Biochemist: This site mixes greasy side chains with charged ones, so a binder has to bury the former without stranding the latter. The target is large ribosomal subunit protein uL23 from the Patescibacteria group, and the binder is an antibody Fv.

Target: MLKILEPLMTEKSLNLASRGWYSFMVNREAKKREIAQRIGAQFKVHVTNVRTISVKGKTTRTGKKRLLKSASPWKKAMVHLKPNEKIDLFAVETPKK

Starting Fv: VH: EVQLVESGGGLIQPGGSLRLSCVVSGFTISDNAMSWIRQAPGKGLEWVSVILNDGSIYYADSVKGRFTISRDSSQNTLYLQMNSLRAEDTAVYYCARIRKSNNAWGQGTLVTVSS VL: DIQMTQSPSPLSASVGDRVTITCQASQDVFDLLNWYQQKPGKAPKLLIHDASSLEAGVPSRFSGSGSGTDFTFTISSLQPEDIATYYCQQRFLGTLTFGGGTKVEIK

Backbone model:
């Protein structure tokens, strides 16, 4: 089952977004075409390219909370949009008056 | 009627922890992006954190690793867990609903970090 | 984080003057920029969303323009009740950074 967990927000991903590349965490099994179709439909944009990168899971050992985990079920997807298109994460439908 | 009411502010020593709450009414918290914004005395507005309606979370660089935003849909409440507090975290903390339009803000709760 | 540079700060003008405040983003934020008014002791009030769209109930003397990195907020004829601090705020990709603010005072 394809899941798009969240846009990835780092200094690097913000810089890439200024060049039309948007980063997402997606299900490991997600295929490039499915990623393009899902993001295109969800944000009403035209995805022109998709790249995926495997992501290793991390164990955080900071004392009070430890998360024991195996290999991550997720991967990083980078999608490129048609020029002048944007992803608006705050586009919630306004109630009609 | 839309209302947001912050609470949990107070005086805390540096290195301490504090949890802010924001109870909302007039809308369902999980259907909206919710944010914490702070304002140090006599200073400008500073974004702290946001949780989107899909649950995605983002933090300002100045608070990453120290602050945790969360929400409880059953209580219609937004939270900010603040750890490792510093003097520069002293501010009024606002809870806000962020949309394209029709944003709503609470009255703010004061957090003072001082020995 | 995306930096927002706002000018002037502060600003002093007479009633009836045209007031202009500018905001510059450190990267392209498209039209995803808001303008807020804040009066002392009060929470900020959204005036303009998405660079140029006026919020319901906001007087028509307030306007905004721009896209990309350069944005302008204008009060066409300053009124005494417009004494406040004005902030721009971008909302690109889940970040919500504010400009430094412009305190508007009457001469």
């Amino acid at each position: 089952m394809l899941k798009i967990l969240e846009p990835l927000m780092t200094e690097k991903s913000l810089n890439l977004a200024s060049r039309g590349w948007y980063s997402f965490m997606v299900n490991r099994e997600a295929k490039k075409r499915e990623i393009a179709q899902r993001i295109g439909a969800q944000f009403k944009v035209h995805v022109t390219n998709v790249r995926t990168i495997s992501v290793k899971g991390k164990t955080t050992r900071t004392g009070k909370k430890r998360l024991l985990k195996s290999a991550s079920p997720w991967k990083k997807a980078m999608v490129h949009l048609k020029p002048n298109e944007k992803i608006d994460l705050f586009a919630v439908e306004t109630p009609k008056k | 009627e839309v209302q947001l009411v912050e609470s949990g502010g107070g005086l805390i020593q540096p290195g301490g922890s504090l949890r802010l709450s924001c109870v909302v009414s007039g809308f369902t918290i999980s259907d909206n992006a919710m944010s914490w914004i702070r304002q140090a005395p006599g200073k400008g507005l500073e974004w702290v954190s946001v949780i989107l309606n899909d649950g995605s979370i983002y933090y300002a660089d100045s608070v990453k690793g120290r602050f945790t935003i969360s929400r409880d849909s059953s209580q219609n409440t937004l939270y900010l867990q603040m750890n490792s507090l510093r003097a520069e975290d002293t501010a009024v903390y606002y809870c806000a609903r962020i949309r394209k339009s029709n944003n709503a803000w609470g009255q703010g709760t004061l957090v003072t970090v001082s020995s | 984080d995306i930096q927002m540079t706002q000018s002037p700060s502060p600003l002093s003008a007479s009633v009836g003057d045209r007031v202009t405040i500018t905001c510059q983003a450190s990267q392209d934020v498209f039209d995803l920029l808001n303008w807020y008014q804040q009066k002392p002791g009060k929470a900020p009030k959204l005036l303009i969303h998405d660079a140029s769209s006026l919020e319901a109930g906001v007087p028509s003397r307030f306007s905004g323009s721009g896209s990309g990195t350069d944005f302008t907020f204008t009060i066409s004829s300053l009124q005494p009740e417009d004494i406040a601090t004005y902030y721009c705020q971008q909302r690109f990709l889940g970040t919500l950074t504010f400009g430094g603010g412009t305190k508007v005072e009457i001469k």

How do they meet?

Structural biologist: All structures and effects here are predictions, with no binding measurements behind them. Numbering runs sequentially along the heavy chain (HC) and light chain (LC). Both chains surround target F90, while HC K100 and LC R91 pair with target D88, and LC D31 with target K86. Each variant is compared with the reference, the best design so far.

Biochemist: Is HC R99K bad news for binding?

Structural biologist: No, the prediction is neutral. Arginine and lysine both merely graze target F90, and this CDR-H3 position keeps its positive charge.

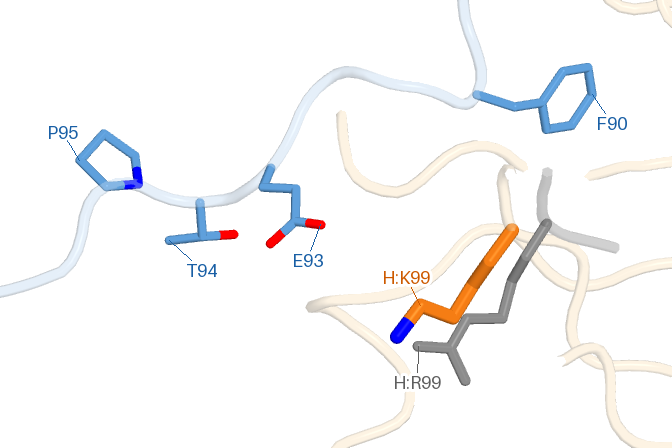
HC R99K near target F90 and E93, with the old side chain gray, the new one orange and target residues blue. Each close-up shows one of several predicted models, with close polar atoms joined by dashes; the discussion ignores those that don't recur across predictions.

Biochemist: Could LC F30K give a tighter hold?

Structural biologist: No, the predicted hold stays similar. In CDR-L1, phenylalanine lies along target N84, E85 and K86, whereas lysine touches only K86. LC D50 also comes near the like-charged target D88. This polar stretch apparently doesn't need the ring.

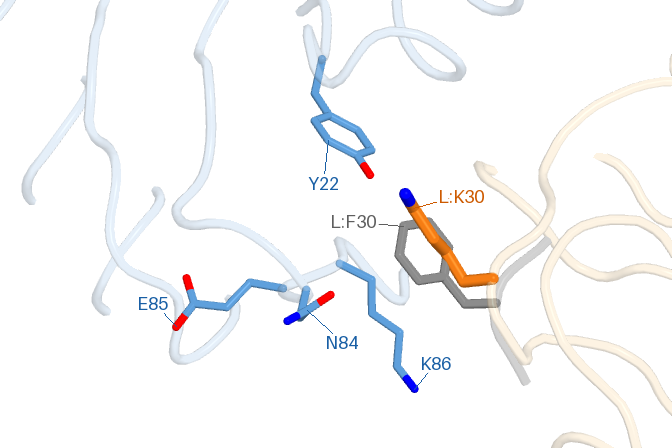
LC F30K beside target N84, E85 and K86.

Biochemist: Is HC D31T an improvement over the reference?

Structural biologist: No, it's predicted to be on par. The CDR-H1 aspartate only brushes target V92, and threonine makes no lasting contact, so there seems little to lose.

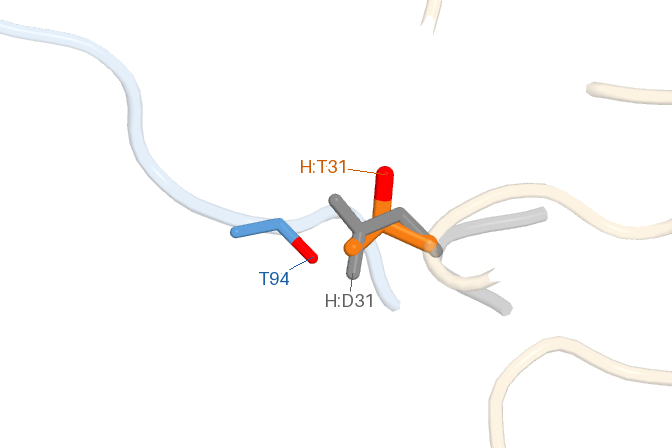
HC D31T near target T94.

Biochemist: What does HC D31H do to binding?

Structural biologist: Nothing notable; predicted binding holds steady. Histidine also fails to settle against the target, although LC F92 picks up target L14 elsewhere. The starting design remains the reference.

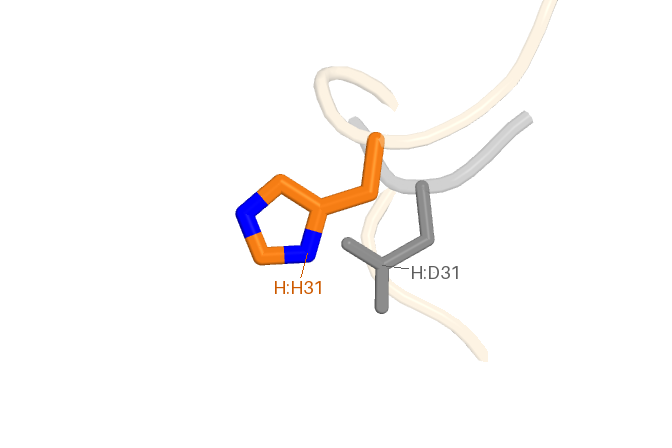
HC D31H, with no target residue close enough to draw.

Biochemist: Is LC R91Y a good idea or a bad one for binding?

Structural biologist: A bad one; predicted binding drops sharply. The CDR-L3 arginine forms a salt bridge with target D88 and rests against F90. The variant has no reliable placement, so its contacts are unknown, but neutral tyrosine can't replace the charge pairing, which is the likely cost.

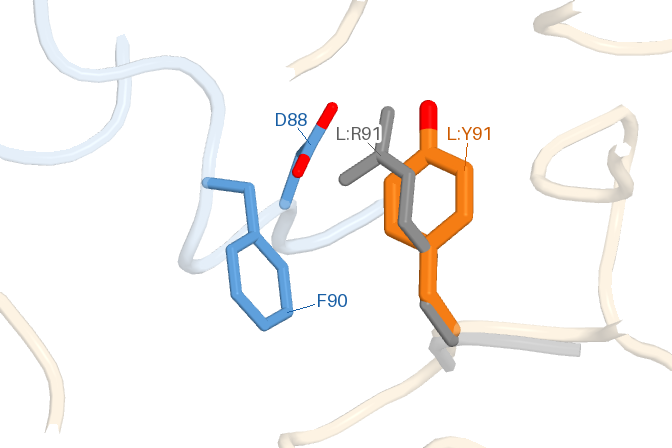
LC R91Y with target D88 and F90.

Biochemist: Do HC Y58I and LC G94I together sacrifice binding strength?

Structural biologist: Yes, a great deal in the prediction. HC Y58, in CDR-H2, hydrogen-bonds to the backbone of target P7 and touches M9, while LC G94 skims target L89 and F90. No trustworthy complex emerges afterward. A branched side chain may not fit where glycine sat, but neither swap can be blamed alone.

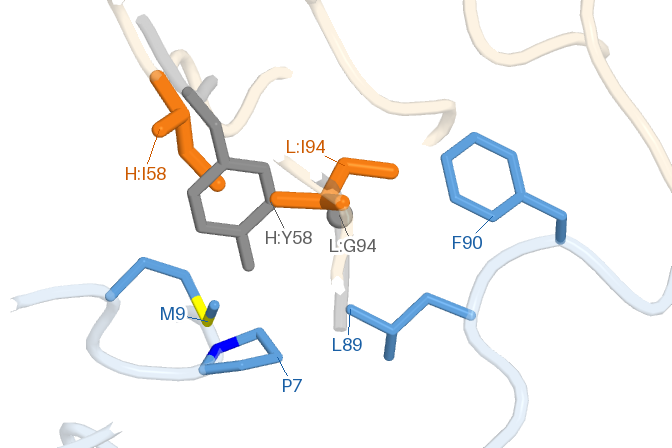
HC Y58I and LC G94I laid onto the earlier pose, near target P7, M9, L89 and F90.

Biochemist: Is LC L93W bad news?

Structural biologist: No, good news: predicted binding rises greatly, and this becomes the reference. The CDR-L3 leucine touches target M9, L14, Y22 and I87. Tryptophan gives up M9 but keeps the rest and reaches P7, A17, F24 and L89. Its broad indole ring probably fills a hydrophobic hollow that leucine only partly occupies.

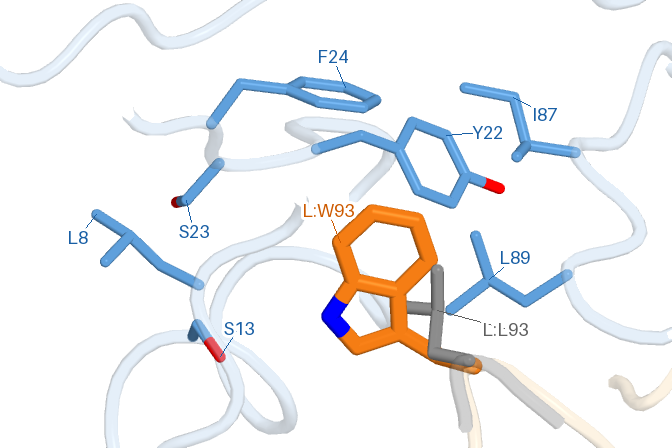
LC L93W among target Y22, F24, I87 and L89.

Biochemist: Could HC Y58F with LC F92Y tighten the hold?

Structural biologist: No, the predicted hold is looser. HC position 58 loses its hydroxyl and its contact with target T10, keeping M9. In CDR-L3, LC Y92 gains hydrogen bonds to target Y22 and the A17 backbone, but loses the phenylalanine's contacts with L14 and S18. New hydrogen bonds may not repay lost packing and displaced water, though the swaps' effects can't be separated.

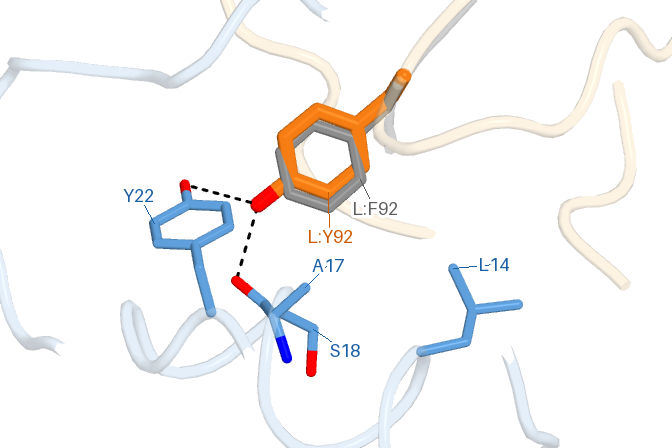
LC F92Y beside target L14, A17, S18 and Y22.

Biochemist: Is LC F30M with LC F92P an improvement?

Structural biologist: No, it's a large predicted step backward. In the reference, LC F30 meets target N84 and K86, and LC F92 covers target L14, A17, S18 and Y22. The variant can't be placed with confidence. Since position 30 tolerates lysine, I suspect the proline, which removes a ring and constrains the loop, but it isn't tested alone.

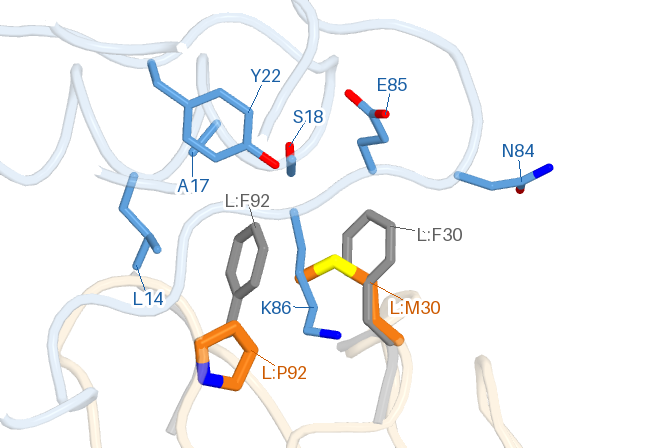
LC F30M and F92P laid onto the earlier pose, near target A17, Y22, N84 and K86.

Biochemist: What do HC S56N and HC I98V together do to binding?

Structural biologist: They weaken it in the prediction. The CDR-H2 serine hydrogen-bonds to the backbone of target P7, which asparagine scarcely reaches. In CDR-H3, valine still touches target F90, with one carbon fewer than isoleucine. The lost bond, the smaller cover or both could be responsible.

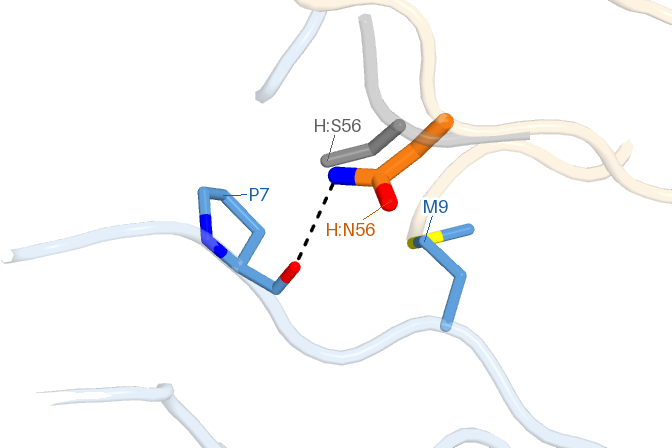
HC S56N near target P7 and M9.

Biochemist: Good idea or bad idea: HC K100R?

Structural biologist: Neither, really; predicted binding holds steady. Arginine keeps this CDR-H3 residue's backbone hydrogen bond with target F90 and touches A91, but lacks the lysine's salt bridge to D88. The extra contact may offset that loss. Lysine stays.

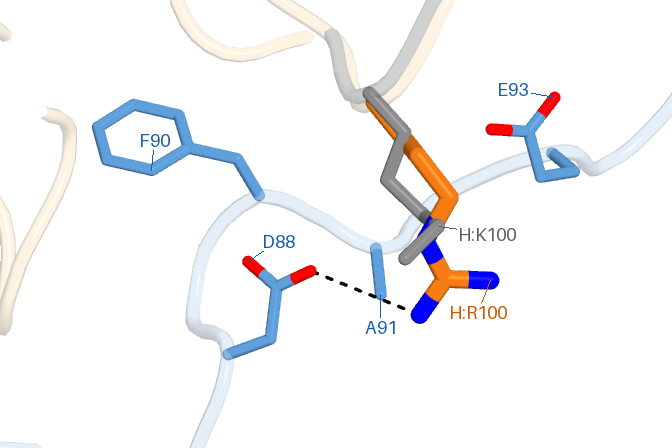
HC K100R with target D88, F90 and A91.

Biochemist: Does LC Q27S sacrifice binding strength?

Structural biologist: No, predicted strength is preserved. The CDR-L1 glutamine leans on target S18, which the shorter serine hardly reaches. Elsewhere, HC K64 pairs with target E11 and LC W93 touches target S23, without net benefit. The reference is unchanged.

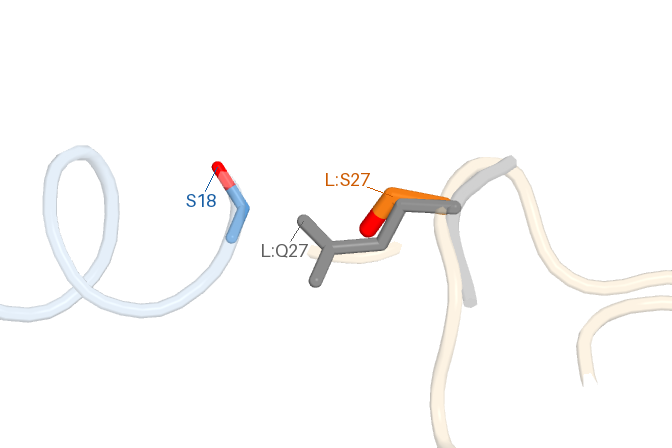
LC Q27S beside target S18.

Biochemist: Is HC D31K with HC D54W bad news?

Structural biologist: No, good news: predicted binding rises, and both swaps enter the reference. HC K31 makes no stable contact. In CDR-H2, D54 only brushes target E6 and P7, whereas tryptophan lies against both and reaches F43, L89 and V92. HC L52 and S56 also gain target M9. Replacing an acid near target E6 with a ring that covers hydrophobic surface is the likelier cause, though the swaps arrive together.

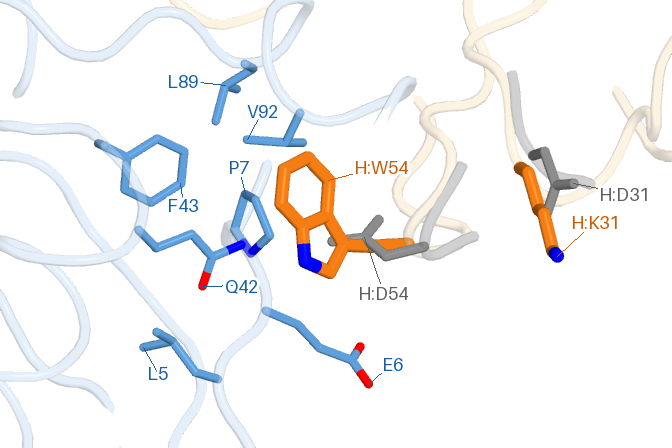
HC D54W and D31K, with target E6, P7, F43, L89 and V92.

Biochemist: Could HC Y58A give a tighter hold?

Structural biologist: Yes, a tighter predicted hold, making this the new reference. Tyrosine touches target M9, T10 and L14, and alanine keeps only M9, while LC W93 gains a hydrogen bond to the backbone of target L8. Lost contacts don't explain a gain, but removing bulk may let neighbors settle better. The earlier isoleucine and phenylalanine are bulkier and come with other swaps, so they don't settle the question.

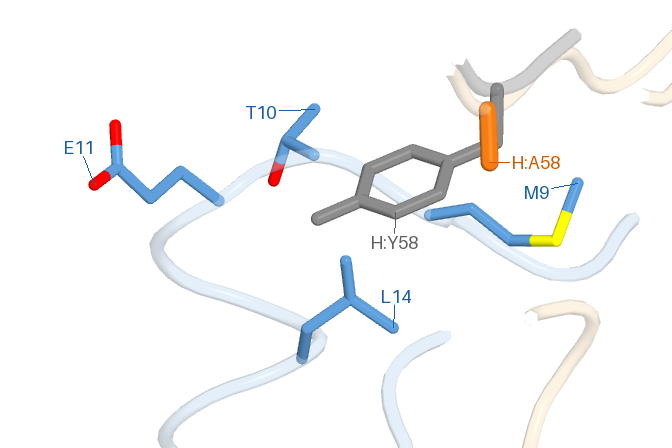
HC Y58A near target M9, T10 and L14.

Biochemist: Is LC L32Y an improvement over this reference?

Structural biologist: No, it's a predicted step backward. Like the CDR-L1 leucine, tyrosine touches target K86 and D88, and it adds a hydrogen bond to the I87 backbone. The LC also gains contacts with target L14 and S18. However, HC V50 loses target F90, HC A58 loses target M9, and HC W54 loses its hydrogen bond to the target L5 backbone. The ring may tilt the Fv at the HC's expense.

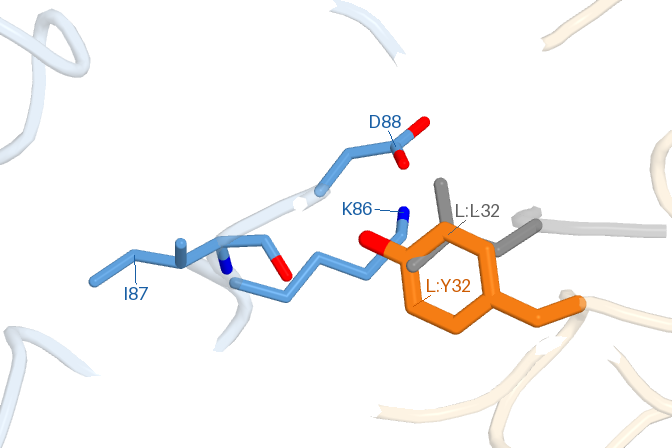
LC L32Y against target K86, I87 and D88.

Biochemist: What does LC L32W do to binding?

Structural biologist: It weakens predicted binding. Tryptophan adds target I87 to leucine's contacts, and the LC gains touches on target S13, L14 and S18. Again HC V50 leaves target F90, and HC W54 loses target E6 and the L5 bond. Both aromatics seem too bulky to let the two chains sit well together, so leucine stays.

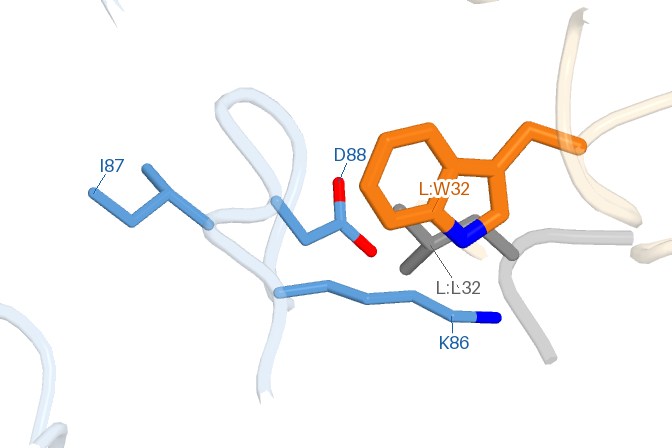
LC L32W against target K86, I87 and D88.

Biochemist: Is HC W54F a good idea or a bad one?

Structural biologist: A bad one; predicted binding falls steeply. Tryptophan bonds to the target L5 backbone and covers E6, P7, F43 and L89, while phenylalanine keeps no consistent contact. HC K100 also loses target D88, HC A58 loses target M9, and LC T95 loses target L14. Phenylalanine is smaller and has no ring NH to donate, so the indole's reach and hydrogen bonding probably help anchor the whole pose.

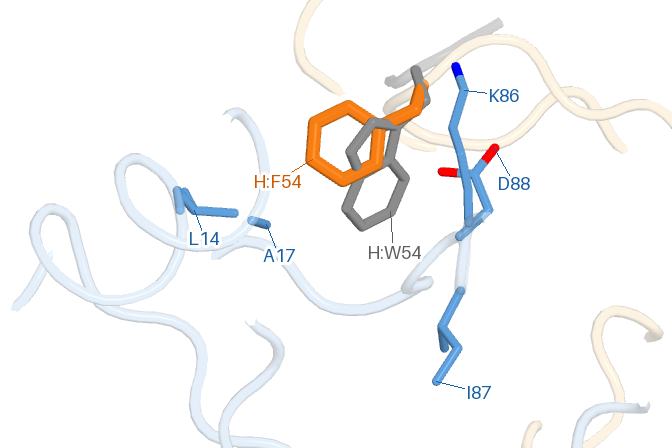
HC W54F with the old binder laid onto the new pose, showing target L14, A17, K86, I87 and D88.

Biochemist: Does HC K100R sacrifice strength in the current reference?

Structural biologist: No, predicted strength is preserved. This time both side chains keep the salt bridge to target D88, the backbone bond with F90 and the contact with A91. They appear interchangeable, and lysine stays.

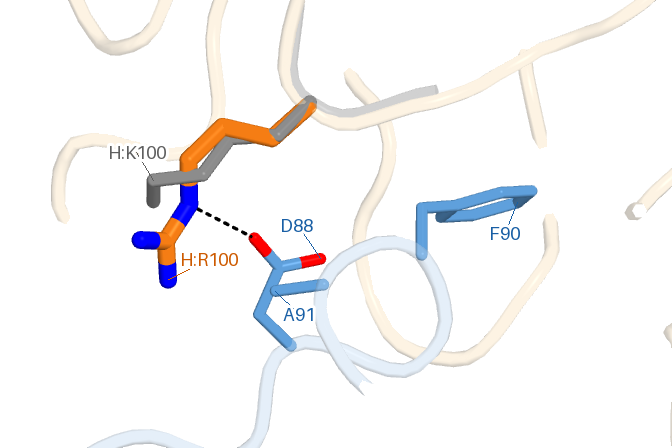
HC K100R with target D88, F90 and A91.

Biochemist: Which design comes out best overall?

Structural biologist: The one carrying LC L93W with HC D31K, D54W and Y58A. It is predicted to bind far better than the start, with a confidently modelled interface.

Final Fv: VH: EVQLVESGGGLIQPGGSLRLSCVVSGFTISKNAMSWIRQAPGKGLEWVSVILNWGSIAYADSVKGRFTISRDSSQNTLYLQMNSLRAEDTAVYYCARIRKSNNAWGQGTLVTVSS VL: DIQMTQSPSPLSASVGDRVTITCQASQDVFDLLNWYQQKPGKAPKLLIHDASSLEAGVPSRFSGSGSGTDFTFTISSLQPEDIATYYCQQRFWGTLTFGGGTKVEIK

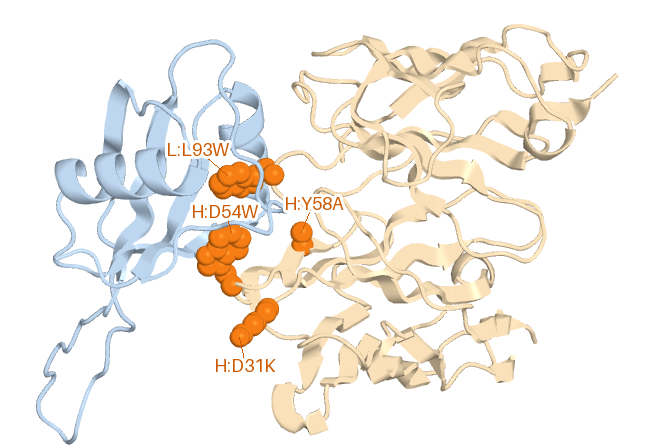
The final complex, with the target pale blue, the binder pale orange and side chains that differ from the start as orange spheres.

Biochemist: So what does this target want from a binder?

Structural biologist: The predictions favor tryptophan at LC 93, against target Y22, F24, I87 and L89, and at HC 54, over target P7, F43 and L89. Each also hydrogen-bonds to the target backbone. They favor arginine at LC 91 facing target D88, with lysine or arginine at HC 100. Target F90 stays enclosed by HC A33, V50, L52 and I98 and LC L96.

With the tryptophans in place, they prefer alanine to tyrosine at HC 58, and leucine to either tested aromatic at LC 32. Keeping LC F92, LC G94 and HC S56, like HC I98, is prudent, though that evidence comes from paired swaps. HC 31 and 99 and LC 27 and 30 tolerate the single swaps tried. The predictions argue against removing the charge at LC 91, shrinking the ring at HC 54, or adding bulk that wins local contacts while pulling the other chain off the target.